Biochemist: Which surface does this minibinder cover? The target is a Fido domain-containing protein from Bacillales.

Target sequence: MTRFLTEKEIIFLNALLIEKYTPGEQKGVKSPELLNSAVNRPKQSAFGQDAYPTLWLKAAALYASLCQNHPFHNANKRTGFAAMKQFLWLNGYRFAASEKEAEDYTVKVVTDKPSIEEIAMWIERWAEKR

Starting binder: MKPFVKLSPEDLKMMFSMIEEVREEFLNASLSKVRQLLIDPFDYNPESDEFIEELRELFKEYLKSK

Predicted structure:
Amino acid sequence: MTRFLTEKEIIFLNALLIEKYTPGEQKGVKSPELLNSAVNRPKQSAFGQDAYPTLWLKAAALYASLCQNHPFHNANKRTGFAAMKQFLWLNGYRFAASEKEAEDYTVKVVTDKPSIEEIAMWIERWAEKR
Amino acid sequence: MKPFVKLSPEDLKMMFSMIEEVREEFLNASLSKVRQLLIDPFDYNPESDEFIEELRELFKEYLKSK
């Protein structure tokens, strides 16, 4: 059964990342509505079928929503990546891309807005069973 | 981020809830393995082994209170 992240868990990740990388920036949620939407997107279903049926598609939906829709005051891109990694970890995978690879791809997610399917392929490429 | 950053009690609860499934490793493995259990999910790397030992003791208390 898939373990999904909660809003509180992602808020925790946002706070931790700001403290680590950009201390002094405002932590926390700018738009509760956008955070709720991002957290629930991986769980979406229609007609009894998941909109995102694979672990990779679920991770991609969460990652893209956080990075692109900016629910937090700061560190939305960093939080989106961290949430995707945490989602994989809770479901038995570690994400093995280098820091540089992940930074470059996260910029591409925001600038080029690849399809969820493309993002899922990238996630699967770097995921390793733990 | 400072390695001894005082995570609030609520932040610690959140962190500990995310690592419960690896409790045996967190409590009993080498300090380098425990450090990896903080890095992999949280990108959190304590600067001292003493702080990791404090986290172990706090985690034991967290597990008793569940």

Structural biologist: A mostly helical face, where the target's F12, L16 and W89 offer hydrophobic surface beside charged residues such as E19 and K20. All structures and outcomes here are computational predictions, not measurements.

Biochemist: Each round edits the best binder so far, the parent sequence. Would V to M at position 22 with D to L at position 43 be a gain or a loss?

Structural biologist: A predicted loss. In the parent sequence, V22 rests against target W89, while D43 forms a salt bridge with target K20 and a hydrogen bond with Y21. Leucine's side chain can make neither bond, but the variant has no reliable placement, and either edit could be responsible.

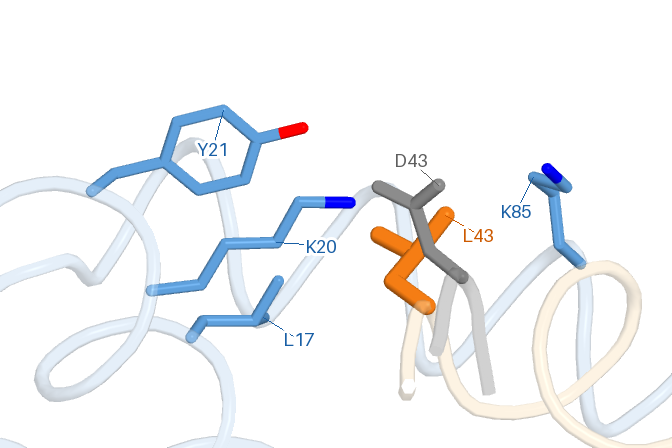
D to L at position 43, with the old side chain gray, the new one orange, and target L17, K20, Y21 and K85 blue. These views use one predicted model apiece and draw its polar contacts as dashes; the text follows the consensus of the predictions, so the two can differ.

Biochemist: Does I to T at position 19 with F to N at position 42 weaken or strengthen the grip?

Structural biologist: It greatly weakens the predicted grip. Binder I19 only grazes target W89, while F42, in the second helix, lies against target F12. Both edits remove hydrophobic surface, perhaps explaining why no convincing binding arrangement emerges.

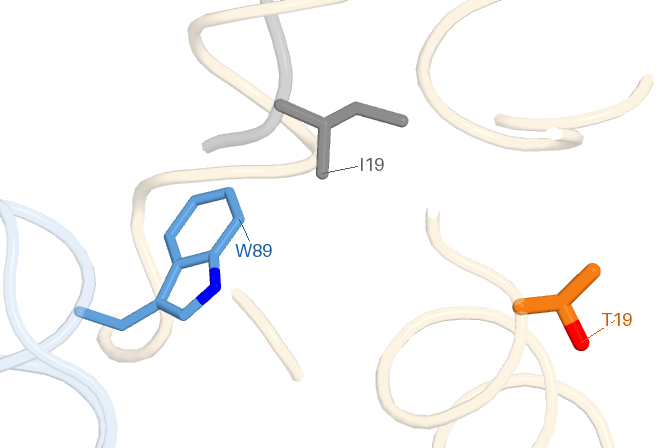
I to T at position 19 near target W89, overlaid on the parent pose.

Biochemist: Imagine M to E at position 1 with F to Q at position 42. How would affinity compare?

Structural biologist: Lower predicted affinity, with an uncertain pose. Binder M1 has no stable target contact, so I suspect the loss of F42's ring against target F12, though this round cannot separate the edits.

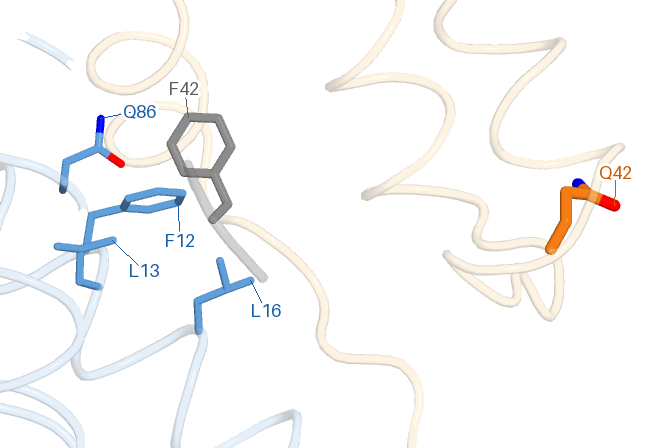
F to Q at position 42 near target F12, L13, L16 and Q86, overlaid on the parent pose.

Biochemist: Can I order M to V at position 18 with Y to F at position 44 without losing binding?

Structural biologist: No, predicted binding drops. M18 reaches from the binder's first helix to target E9, F12 and Q86, and loop residue Y44 touches target L16. Valine may be too short to replace methionine, but without a trustworthy pose the cause stays open.

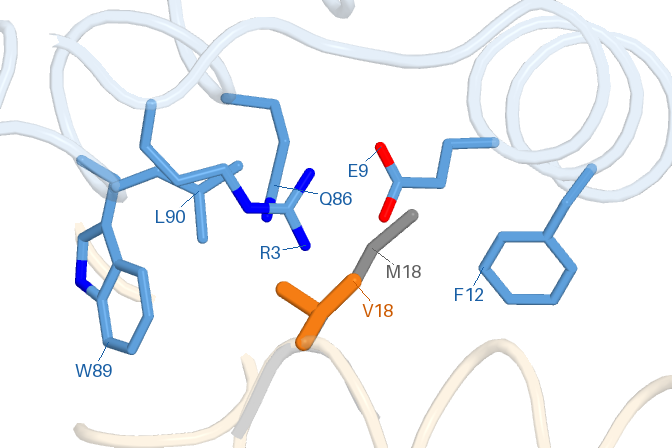
M to V at position 18 near target E9, F12 and Q86, overlaid on the parent pose.

Biochemist: Is P to M at position 41 with F to E at position 51 harmful or helpful?

Structural biologist: Very helpful in the prediction, and this becomes the parent sequence. M41, in the binder's second helix, keeps proline's contact with target W89 and adds a backbone hydrogen bond to Q86, plausibly because methionine has the amide hydrogen proline lacks. In the third helix, F51 has no steady partner, whereas E51 brushes target K20.

The whole binder also shifts: its L7 and M15 meet target L16, and I39 gains a backbone hydrogen bond to target K85, while its V5, E21 and D43 each give up a contact. Neither edit can take sole credit.

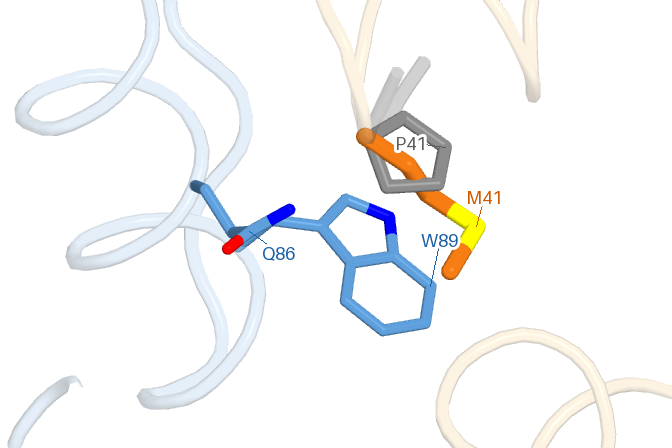
P to M at position 41 near target Q86 and W89.

Biochemist: Would E to D at position 47 be a gain or a loss?

Structural biologist: A predicted gain, so it carries forward. Both loop residues form a salt bridge with target K20, and binder D40 now leans on target R94. The shorter side chain may seat the loop better, though the contacts leave that unclear.

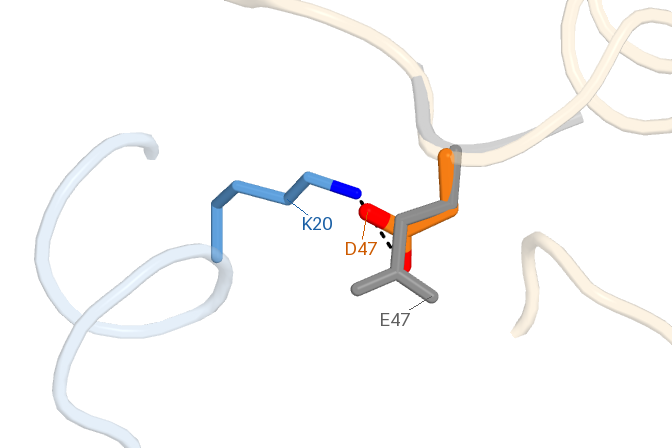
E to D at position 47 near target K20.

Biochemist: Does F to L at position 42 weaken or strengthen the grip?

Structural biologist: It weakens the modelled grip. F42 now spans target F12, L13 and L16, but leucine reaches only L16. Binder M41 also loses its bond to target Q86, and new contacts elsewhere apparently fail to compensate.

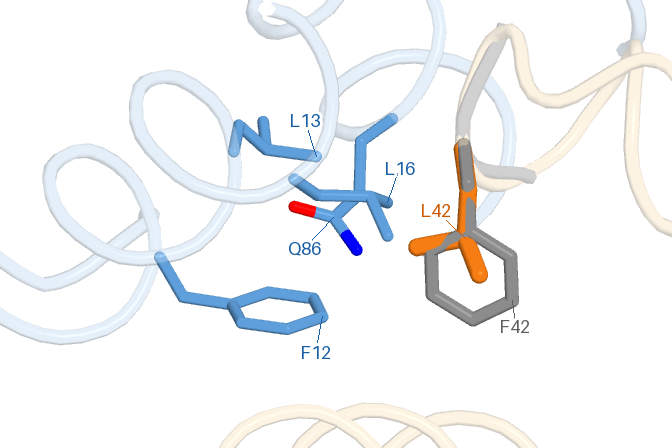
F to L at position 42 near target F12, L13, L16 and Q86.

Biochemist: Imagine F to V at position 42 instead. How would affinity compare?

Structural biologist: Much lower predicted affinity. Valine touches target L13 and L16 but misses F12, and M41's backbone bond again disappears. Binder D11 also sits near target E19, where like charges may repel.

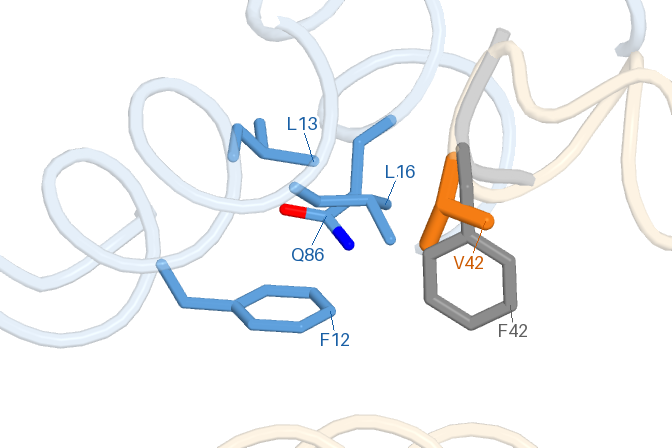
F to V at position 42 near target F12, L13, L16 and Q86.

Biochemist: Can I order F to K at position 42 without worrying?

Structural biologist: No, binding is expected to fall sharply, and the binder cannot be placed with confidence. A charged side chain probably suits the greasy patch of target F12, L13 and L16 poorly.

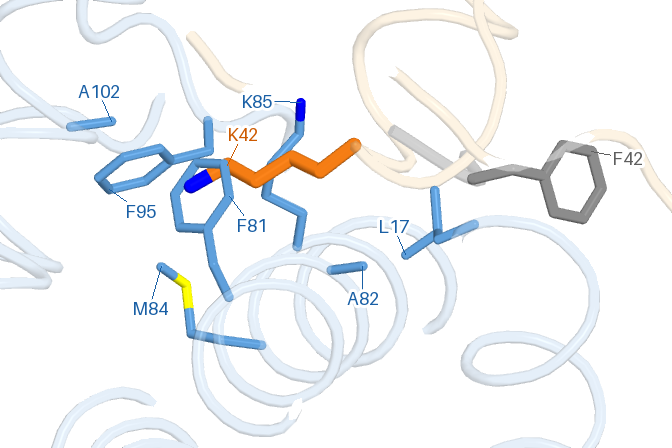
F to K at position 42, overlaid on the parent pose, with target residues including L17, F81 and K85.

Biochemist: Is D to V at position 11 harmful or helpful?

Structural biologist: Helpful, as modelled, and it joins the parent sequence. Aspartate at this first-helix position touches only target F12, whereas valine contacts F12, A15, L16 and E19. It likely fills hydrophobic space while removing a negative charge near E19. Binder S8 gains hydrogen bonds to that glutamate, M18 trades target E9 for L90, and F42 lets go of target L13.

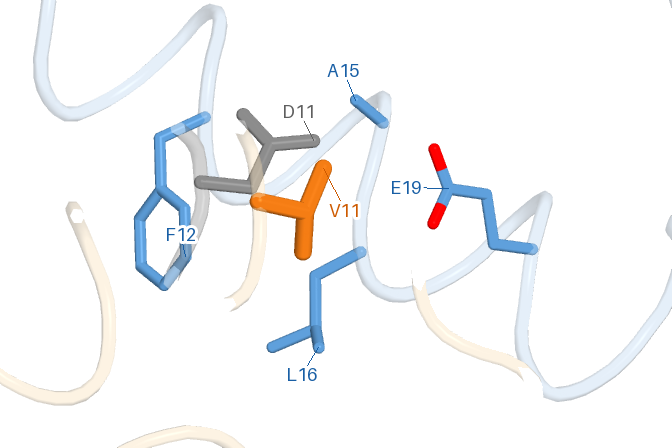
D to V at position 11 near target F12, A15, L16 and E19.

Biochemist: Would I to Q at position 39 be a gain or a loss?

Structural biologist: Neither, by prediction, so I39 stays. Both residues bond to target K85 through the backbone, which may explain why the side chain matters little, although binder D40 loses its packing against target R94.

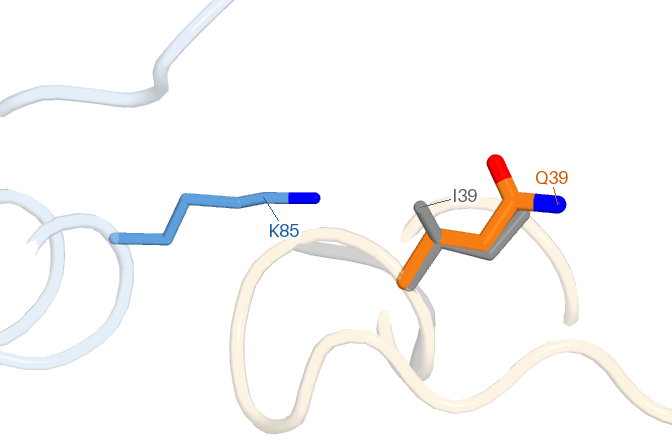
I to Q at position 39 near target K85.

Biochemist: On this parent sequence, does F to L at position 42 weaken or strengthen the grip?

Structural biologist: The predicted grip is essentially unchanged, and F42 stays. Leucine now matches the ring's contacts with target F12 and L16, though binder M15 and M18 each lose a contact. V11 covers those same two target residues and may make the smaller side chain tolerable.

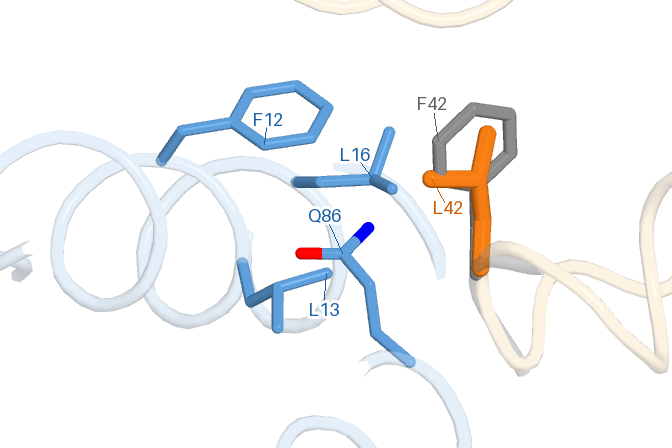
F to L at position 42 beside target F12, L13, L16 and Q86.

Biochemist: Imagine Y to F at position 44 alone. How would affinity compare?

Structural biologist: Comparable computed affinity, so Y44 remains. Either ring lies against target L16 and K20, suggesting the hydroxyl is dispensable.

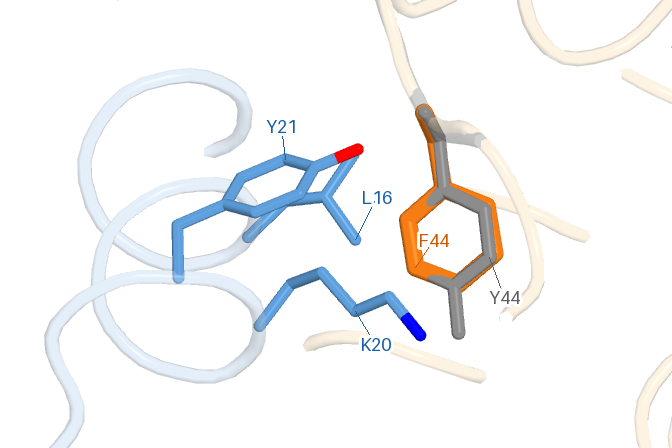
Y to F at position 44 near target L16, K20 and Y21.

Biochemist: Can I order N to T at position 45 without losing binding?

Structural biologist: Yes, predicted binding holds steady, though the parent sequence keeps N45. Threonine preserves this loop's backbone hydrogen bond to target Y21 and adds one to K20, without evident benefit.

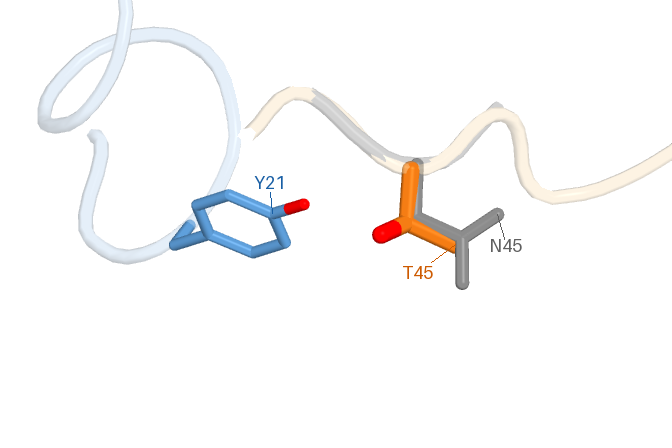
N to T at position 45 near target Y21.

Biochemist: Is D to Q at position 40 harmful or helpful?

Structural biologist: Roughly neutral in the model, and not carried forward. Both residues sit against target W89 and R94. Glutamine exchanges the R94 salt bridge for a hydrogen bond to the backbone of target F95, possibly an even trade.

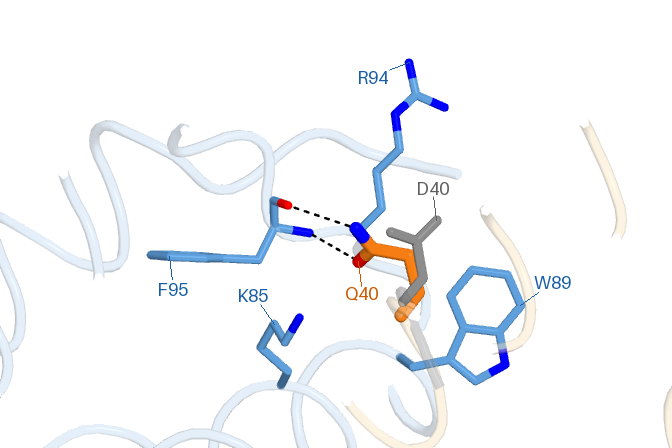
D to Q at position 40 near target K85, W89, R94 and F95.

Biochemist: Would M to F at position 14 with D to G at position 43 be a gain or a loss?

Structural biologist: Neither is predicted, so the parent sequence stands. F14 keeps methionine's contacts with target K8, E9 and F12. Glycine gives up D43's packing against target F81 and A82 and its salt bridge with K85, but gains a backbone hydrogen bond to Y21. The two edits could hide opposing effects.

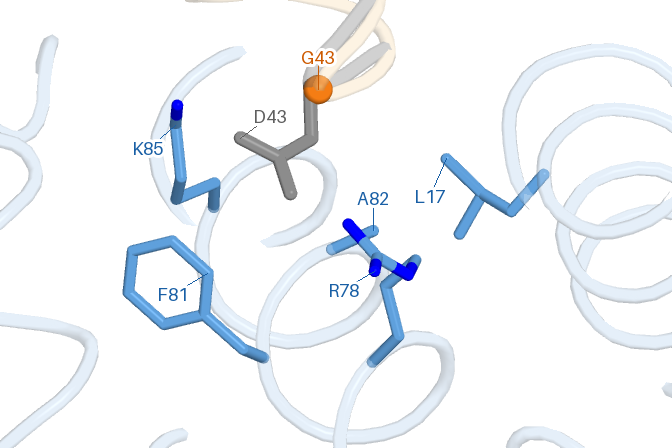
D to G at position 43 near target F81, A82 and K85.

Biochemist: Which design ranks best overall?

Structural biologist: The one with D to V at position 11, P to M at position 41, E to D at position 47 and F to E at position 51. It has a confidently modelled interface and far better predicted binding than the start.

Its sequence: MKPFVKLSPEVLKMMFSMIEEVREEFLNASLSKVRQLLIDMFDYNPDSDEEIEELRELFKEYLKSK

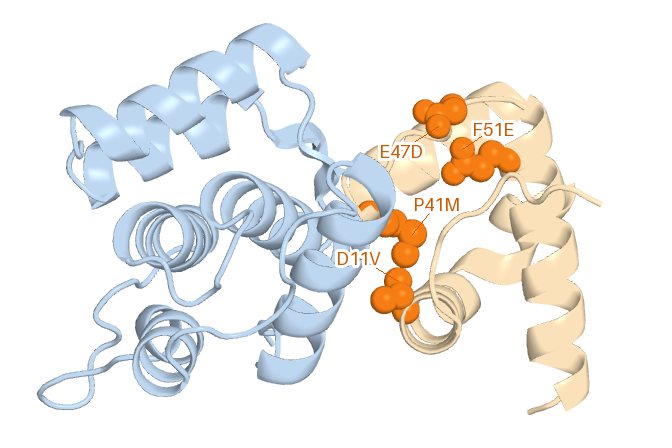
The final complex, with the target pale blue, the binder pale orange, and side chains that differ from the start as orange spheres.

Biochemist: What does this target want from a binder?

Structural biologist: The predictions favor hydrophobic cover over target F12 and L16, supplied by binder L7, V11, M14, M15, M18, F42 and an aromatic ring at position 44. They favor M41 against target W89, with a backbone bond to Q86, though its benefit appears only in combination with E51. At the edge, the binder's acidic D47 and E51 pair with target K20, while positions 39, 40 and 45 tolerate the polar replacements tried.

They argue against aspartate at position 11 and against small, charged or probably polar side chains at position 42. Even leucine there holds up only once V11 is present, so phenylalanine is the safer choice.